Substitutions in a nanobody modelled against a Rhodoblastus acidophilus chemotaxis protein

Target, the chemotaxis protein or a domain of it: MTARPEGETDLASALERAAEALRLTSARLHRVETAISEVMRTSGGASLSHFADLQELDRSAQEVAGLADFIDQLGRRTPGAVMVDVAEAVRPLLLRDLARFLARHPTPAAAPSHAEDDDVFFAQG

Starting nanobody: EVQLVESGGGLVQAGGSLRLSCAASGRTEGIYIMGWFRQAPGKERTFVARIRSRNGRTYYADSVKGRFTISRDNAKNTVYLQMNSLKPEDTAIYYCAAEAAEDYSEEKDYWGQGTQVTVSS

A model of the two together, with the target as the first chain:
């Protein structure tokens, strides 16, 4: 057994974080749908094309939640010994906050200090 | 908005056992990971164990595997660390930590105040 390279994590953990990111995204889509629906109801500005778009938004939120459930099930069925280089996997992502969330390492090389640490402490550099 | 309170630390002889508790309060709905870290005098804080809220999967640092067990009481939002076969090198302040988010861009880490564990030879 060799020392774990920085940036590696087990595949099951990586899949769990991906599923969590998808669930958070689905929740965001639902919040946006609710806000738009409220504006449309209070302003009287609803149209048939806007209702169709809201239905597609709801569908998209459900699809994202379903993908999260599927990925979570894959993670549960993944042997804990399978390791992946998550730091490399997130490198091409444009949304850096998403990349940081996905790359959160379960065994940080440099844990933040007490009391002043609102930063991501599992993040990969 | 999340507060973590540790308890259960103390002085124990090598080979002994202790059980740490961490109770979470406040806006706990967004917590998806809880865990334990430790900091020995003059050293950096290091990972000990964590547990995923959603599926209960656990992860351990190599130095504690087989000796420490993390568990969660879902009804009480409380995480435990059962520490067996304690060694003097386990002497440290043990911190409870939680990761929570309402959005992945707003992930926050929460820390407890720490509880001292001292293992005498």
């Amino acid at each position: 057994m060799t020392a774990r390279p920085e940036g590696e994590t087990d595949l099951a953990s990586a899949l769990e974080r991906a599923a969590e990111a998808l669930r958070l995204t689905s929740a965001r889509l639902h919040r946006v749908e609710t806000a738009i629906s409220e504006v449309m109801r209070t302003s009287g500005g609803a149209s048939l094309s806007h209702f169709a778009d809201l239905q597609e938004l709801d569908r998209s939120a459900q699809e994202v939640a379903g993908l999260a459930d599927f990925i979570d099930q894959l993670g549960r069925r993944t042997p804990g010994a399978v390791m992946v280089d998550v730091a490399e996997a997130v490198r091409p992502l444009l949304l850096r906050d998403l990349a940081r969330f996905l790359a959160r390492h379960p065994t940080p090389a440099a844990a933040p200090s007490h009391a002043e640490d609102d930063d991501v402490f599992f993040a990969q550099g | 908005e999340v507060q973590l309170v540790e308890s259960g630390g103390g002085l124990v002889q090598a080979g002994g056992s202790l059980r740490l508790s961490c109770a979470a309060s406040g806006r706990t709905e967004g917590i998806y990971i809880m865990g334990w870290f430790r900091q020995a005098p003059g050293k950096e804080r290091t990972f000990v164990a964590r547990i995923r809220s959603r599926n209960g999967r656990t992860y351990y640092a190599d130095s504690v595997k087989g000796r420490f067990t993390i568990s969660r009481d879902n009804a009480k939002n409380t995480v435990y660390l059962q520490m067996n076969s304690l060694k003097p090198e386990d002497t440290a302040i043990y911190y409870c930590a939680a990761e929570a988010a309402e959005d992945y861009s707003e992930e926050k880490d929460y820390w407890g105040q720490g509880t001292q564990v001292t293992v005498s030879s």

The target's site combined charged helical residues (Glu16, Arg17, Glu20), a hydrophobic patch (Leu24, Leu98, Phe101) and a loop carrying Arg104, Pro106 and Pro108. All structures and binding outcomes here were predicted rather than measured. Numbering runs sequentially along each chain, without an antibody scheme. Substituted residues belong to the binder, and their contact partners to the target. The starting nanobody was the first lead.

Variant 1. In CDR3, p.Asp109Glu lengthened an acid that formed a salt bridge with target Arg104. The predicted verdict was a loss. The complex could not be placed reliably, but since the charge was preserved, side-chain length may have mattered.

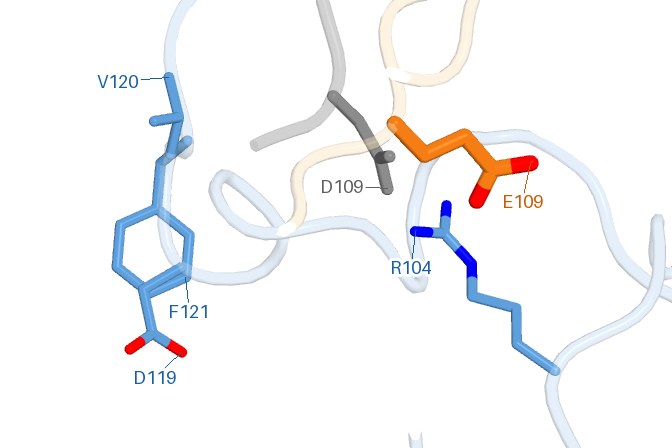
Substitution p.Asp109Glu near target Arg104, with the old side chain gray, the new one orange and target residues blue. Throughout, dashed lines are the polar contacts of just the one model drawn; the discussion ignores those that don't recur across predictions.

Variant 2. The pair p.Tyr32Asn and p.Asp109Gly removed both that bridge and a CDR1 tyrosine that hydrogen-bonded to target Arg17 and lay against Glu20 and Phe101. Together, they were expected to weaken binding. No dependable arrangement emerged, and either change could have been responsible.

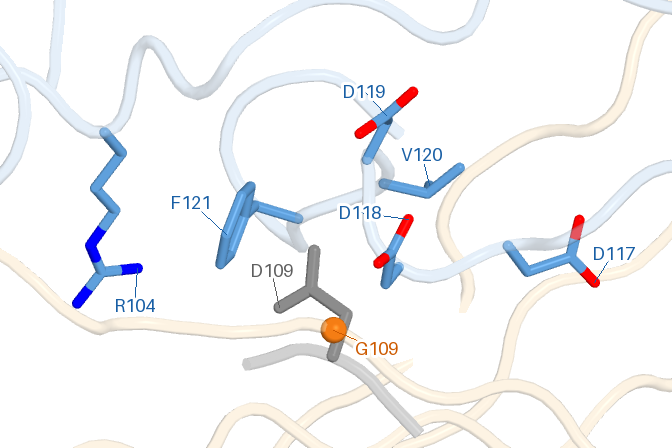
Substitution p.Asp109Gly near target Arg104 and Asp117 to Phe121.

Variant 3. Next, p.Asp109Lys reversed the charge facing target Arg104. With it in place, the binder was predicted to hold more loosely. Its position was uncertain. Repulsion was plausible, but glutamate had also lost, suggesting a need for aspartate's shape as well as its charge. The starting design remained the current lead.

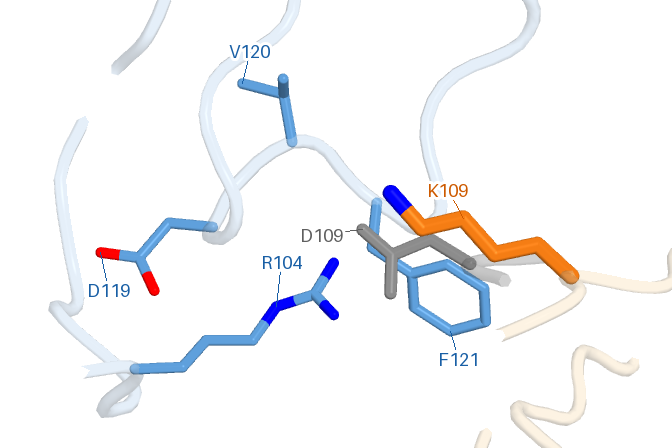
Substitution p.Asp109Lys near target Arg104 and Asp119 to Phe121.

Variant 4. The substitution p.Arg54Gly removed a CDR2 arginine resting against the like-charged target Arg23, while p.Glu102Arg replaced a CDR3 acid that grazed target Leu24 and Arg31. The computed verdict was a loss. Without a trustworthy complex, the cause stayed unclear, though any relief of repulsion at Arg23 was apparently insufficient.

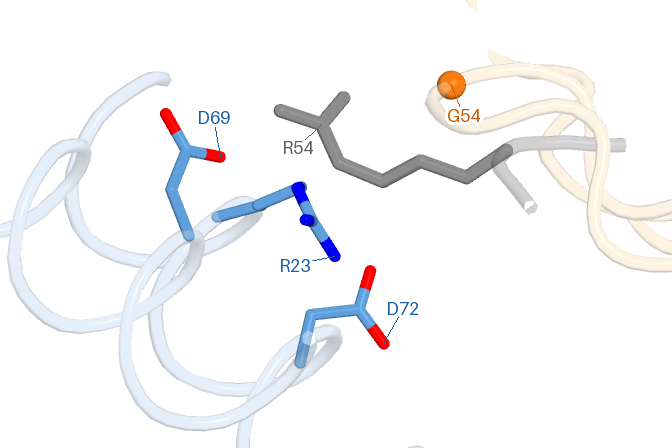
Substitution p.Arg54Gly near target Arg23, Asp69 and Asp72.

Variant 5. In CDR2, p.Asn55Lys and p.Arg57Gly replaced residues that hydrogen-bonded to target Glu16 and the Gly75 backbone, respectively. The prediction was that this variant might well bind less tightly than the current lead. It found no convincing placement, perhaps because both bonding groups had changed at once.

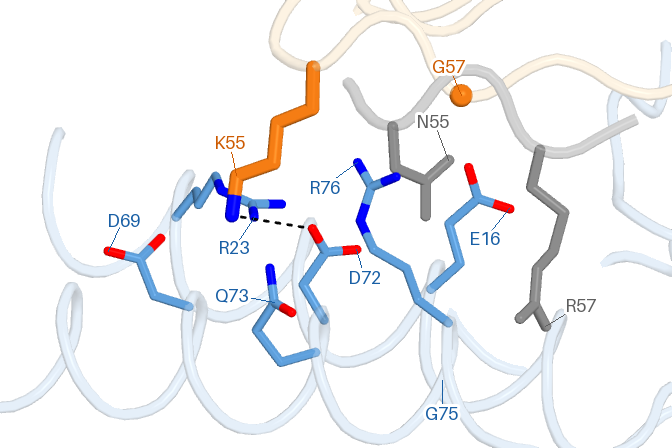
Substitutions p.Asn55Lys and p.Arg57Gly near target Glu16, Gly75 and Arg76.

Variant 6. The pair p.Arg52Asn and p.Glu99Leu neutralized a CDR2 arginine salt-bridged to target Glu16 and a CDR3 glutamate bridged to Arg17 and Arg104. With both in place, the binder was predicted to bind more tightly, and it became the current lead. Asn52 hydrogen-bonded to Glu16, while Leu99 only brushed Arg17. The binder shifted, giving up some contacts, but its Arg50 now bridged to target Glu16 and its Arg54 to Glu20. This new pairing may have outweighed the lost bridges, although neither substitution could be credited separately.

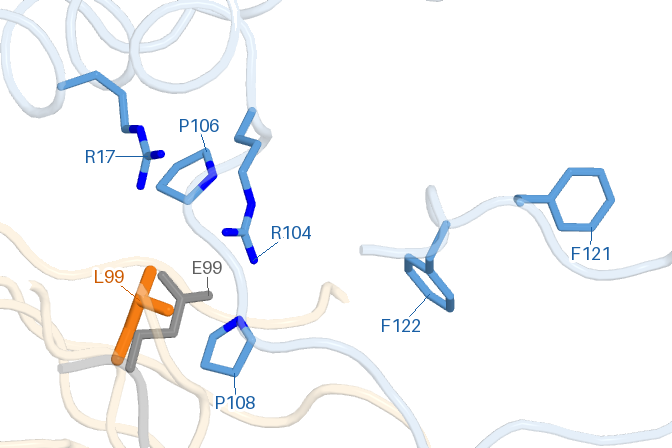
Substitution p.Glu99Leu near target Arg17, Arg104, Pro106 and Pro108.

Variant 7. In CDR3, p.Ala97Phe enlarged a residue with no consistent contact, and p.Leu99Gln replaced the leucine skimming target Arg17. The modelled verdict was neutral, so the current lead stayed. Both new side chains reached target Pro108 as the binder moved, but the added contact brought no evident benefit.

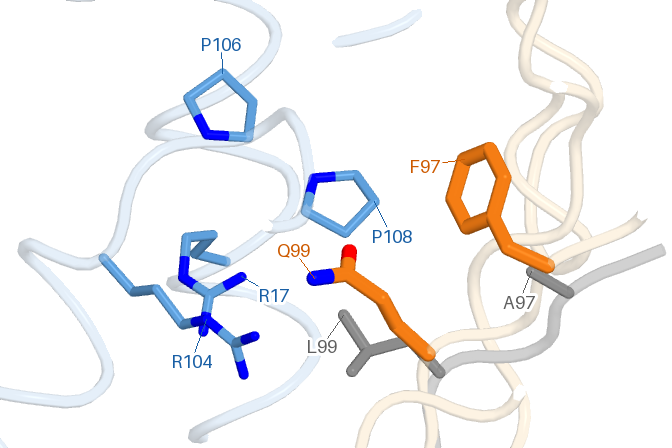
Substitutions p.Ala97Phe and p.Leu99Gln near target Arg17 and Pro108.

Variant 8. The substitution p.Asn55Ser shortened a residue that now lay against target Asp72, hydrogen-bonded to its backbone, and bonded through its own backbone to Arg76. Taken alone, it was expected to tighten binding, and it was carried forward. Ser55 nestled against Asp72 and Arg76, keeping the bond to the latter. The smaller side chain probably let CDR2 settle differently: binder Arg50 gained hydrogen bonds to target Thr107 and the Pro106 backbone, while binder Arg57 traded backbone bonds for a salt bridge with target Asp10.

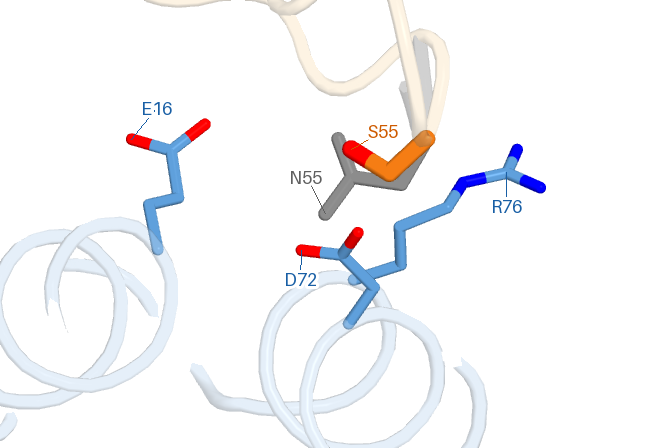
Substitution p.Asn55Ser near target Glu16, Asp72 and Arg76.

Variant 9. With p.Tyr32Arg, a positive charge replaced the tyrosine that bonded to target Arg17 and leaned on Glu20. The binder was then predicted to bind far more loosely. Arg32 bridged to Glu20 and touched Leu24, but the binder shifted and its Arg54 lost its own bridge to Glu20. The new bridge thus seemed merely to displace an existing one, while sacrificing the bond to Arg17.

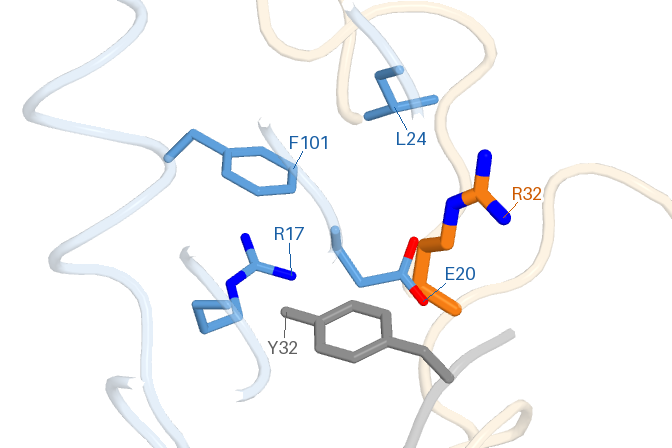
Substitution p.Tyr32Arg near target Arg17, Glu20, Leu24 and Phe101.

Variant 10. In CDR2, p.Arg54Pro removed the arginine bridged to target Glu20 beside Arg23, and p.Tyr59Asp replaced a residue with no lasting contact at this stage. The computed verdict was a large loss. No reliable complex formed. The missing bridge, proline's backbone constraint or the added acid could each have contributed.

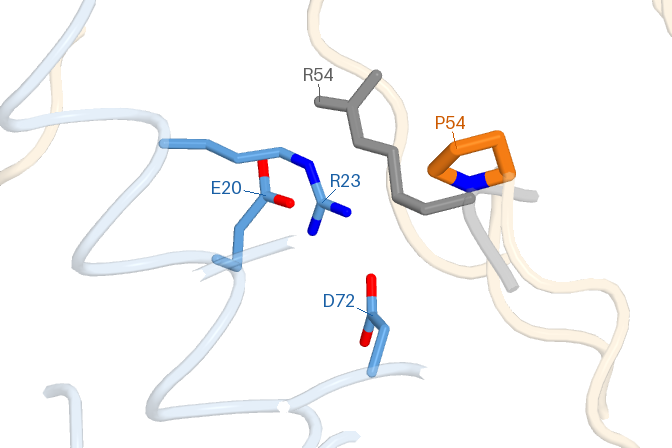
Substitution p.Arg54Pro, laid onto the earlier design's pose, near target Glu20, Arg23 and Asp72.

Variant 11. The pair p.Asn52His and p.Glu107Trp changed the asparagine bonded to target Glu16 and a CDR3 glutamate that bridged to Arg17 and Arg104 and touched Phe101. Together, they were expected to bind much less tightly than the current lead. The binder's placement was unresolved. Tryptophan could not offset the two arginines' charge, a likely cost, though histidine may also have fitted poorly.

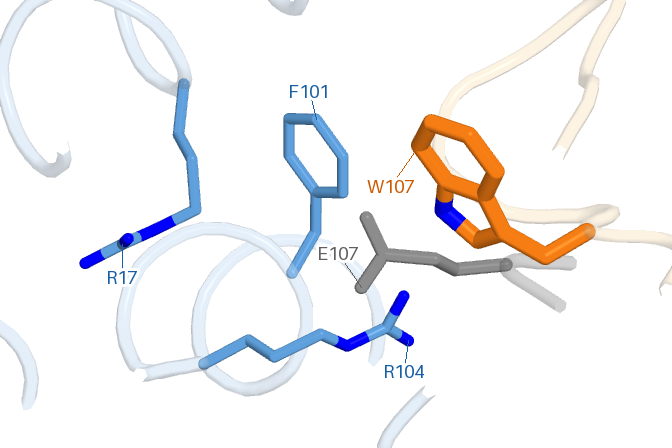
Substitution p.Glu107Trp near target Arg17, Phe101 and Arg104.

Variant 12. The substitutions p.Ile33Trp and p.Ala98Phe enlarged a CDR1 residue lying against target Pro106 and Pro108 and a CDR3 residue just reaching Pro108. With both in place, predicted binding was far weaker. Trp33 covered Pro106 to Pro108 and bonded to the Pro106 backbone, while Phe98 found no steady partner. Binder Arg50 lost both hydrogen bonds to that loop, suggesting that the added bulk disrupted a better arrangement.

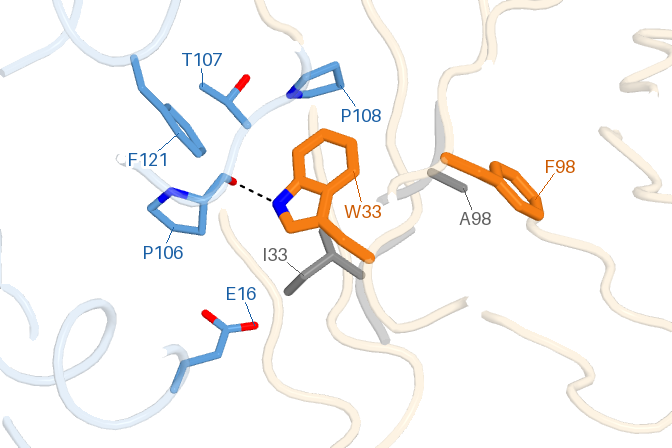
Substitutions p.Ile33Trp and p.Ala98Phe near target Pro106, Thr107 and Pro108.

Variant 13. In CDR2, p.Arg50Asn removed an arginine that bridged to target Glu16 and hydrogen-bonded to Ser13, Thr107 and the Pro106 backbone, while p.Asn52Lys replaced Glu16's neutral partner. The predicted verdict was a large loss. Asn50 scarcely reached Pro106. Lys52 bonded to Ser13 and touched Glu16 and Pro106, but made no salt bridge. The binder shifted, and the relocated charge apparently could not replace arginine's network.

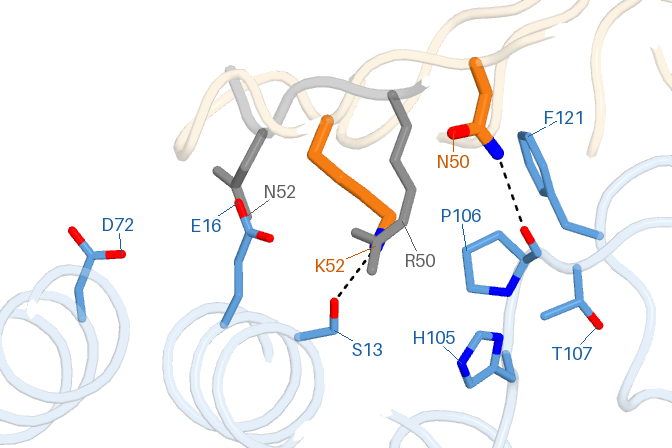
Substitutions p.Arg50Asn and p.Asn52Lys near target Ser13, Glu16, Pro106 and Thr107.

Variant 14. The pair p.Tyr32Ile and p.Ala98Ser replaced the tyrosine bonded to target Arg17 and the alanine at the edge of Pro108. The variant was expected to bind less tightly than the current lead. Ile32 touched target Glu20 and Phe101, while Ser98 stayed peripheral. The binder moved and its Arg50 lost the Glu16 bridge, possibly because isoleucine could not anchor CDR1 to Arg17.

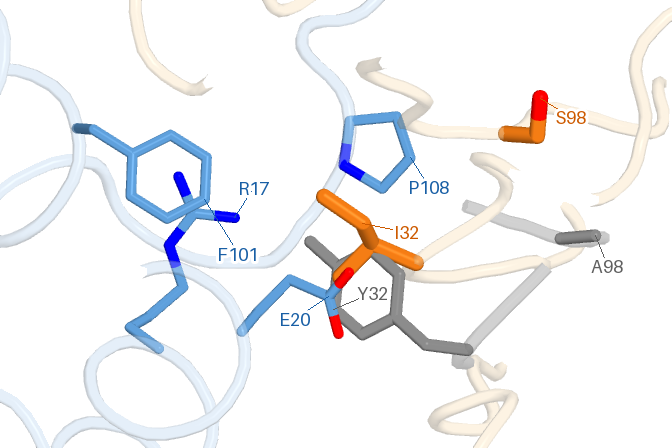
Substitutions p.Tyr32Ile and p.Ala98Ser near target Arg17, Glu20, Phe101 and Pro108.

Variant 15. In CDR3, p.Glu102Thr and p.Ser105Gln changed residues in marginal contact with target Leu24 and Asp97, respectively. With both in place, the binder was predicted to bind about as before, and the current lead was retained. Thr102 remained marginal. Gln105 gained a hydrogen bond to Asp97, which perhaps did little more than replace bonds to water.

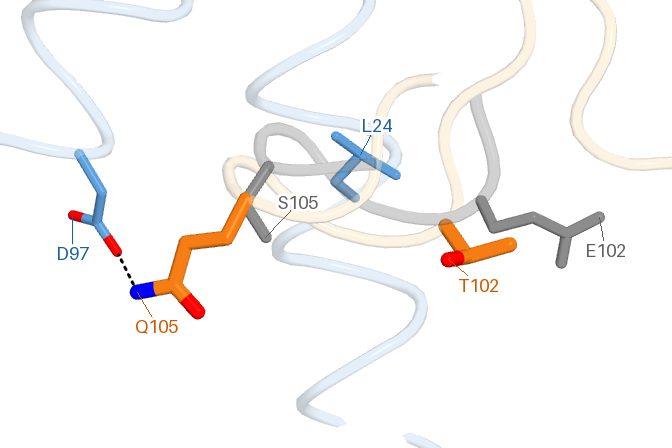
Substitutions p.Glu102Thr and p.Ser105Gln near target Leu24 and Asp97.

Variant 16. Also in CDR3, p.Asp103Ser removed a salt bridge to target Arg28, and p.Tyr104Phe removed the hydroxyl from a ring set against target Leu24, Asp97, Leu98 and Phe101. The computed verdict was a gain, making this the current lead. Phe104 kept those contacts and added target Ala21, while Ser103 lightly touched Leu24 and Phe101. A less polar loop plausibly suited this hydrophobic patch, though the two effects were not separated.

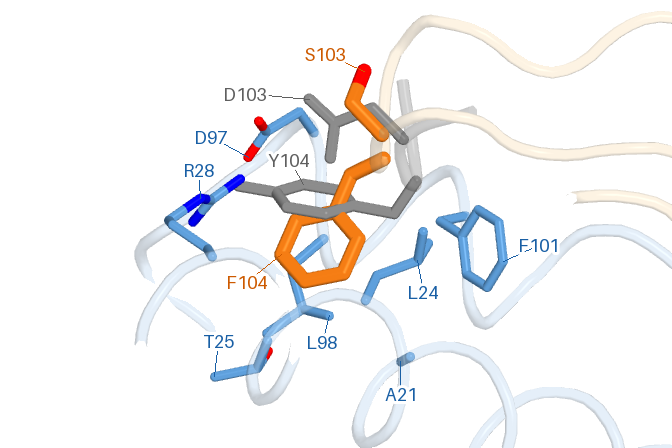
Substitutions p.Asp103Ser and p.Tyr104Phe near target Ala21, Leu24, Arg28, Leu98 and Phe101.

Variant 17. The pair p.Tyr32Leu and p.Arg50Asn replaced the tyrosine bonded to target Arg17 and the arginine linking Ser13 and Glu16 to Pro106 and Thr107. Together, they were expected to weaken binding greatly. Leu32 touched Glu20 and Phe101, and Asn50 kept only the bond to the Pro106 backbone. The binder shifted and its Ser55 left target Asp72 and Arg76, probably reflecting the loss of two polar anchors.

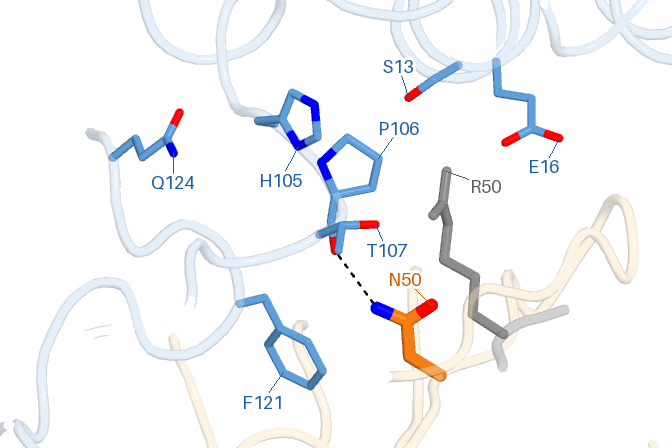
Substitution p.Arg50Asn near target Ser13, Glu16, Pro106 and Thr107.

The best design was variant 16, carrying p.Arg52Asn, p.Asn55Ser, p.Glu99Leu, p.Asp103Ser and p.Tyr104Phe. It was predicted to bind far better than the start, with moderate confidence in its interface.

Final nanobody: EVQLVESGGGLVQAGGSLRLSCAASGRTEGIYIMGWFRQAPGKERTFVARINSRSGRTYYADSVKGRFTISRDNAKNTVYLQMNSLKPEDTAIYYCAALAAESFSEEKDYWGQGTQVTVSS

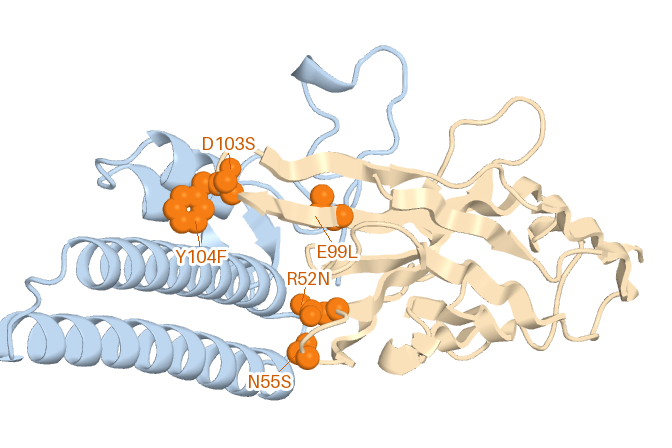
The final complex, with the target pale blue, the binder pale orange and side chains that differ from the start as orange spheres.

The predictions favored a binder with Tyr32 bonding to target Arg17, Arg50 tying target Glu16 to the proline-rich loop, and Arg54 pairing with target Glu20. They favored acids at binder positions 107 and 109 facing target Arg104, specifically aspartate at 109. Compact, neutral side chains suited binder positions 52 and 55, and phenylalanine at 104, beside serine at 103, suited the hydrophobic patch. Several of these preferences rested on paired substitutions. The predictions argued against replacing the polar anchors, adding aromatic bulk at positions 33 and 98 together, or gaining a new contact at the expense of an established network.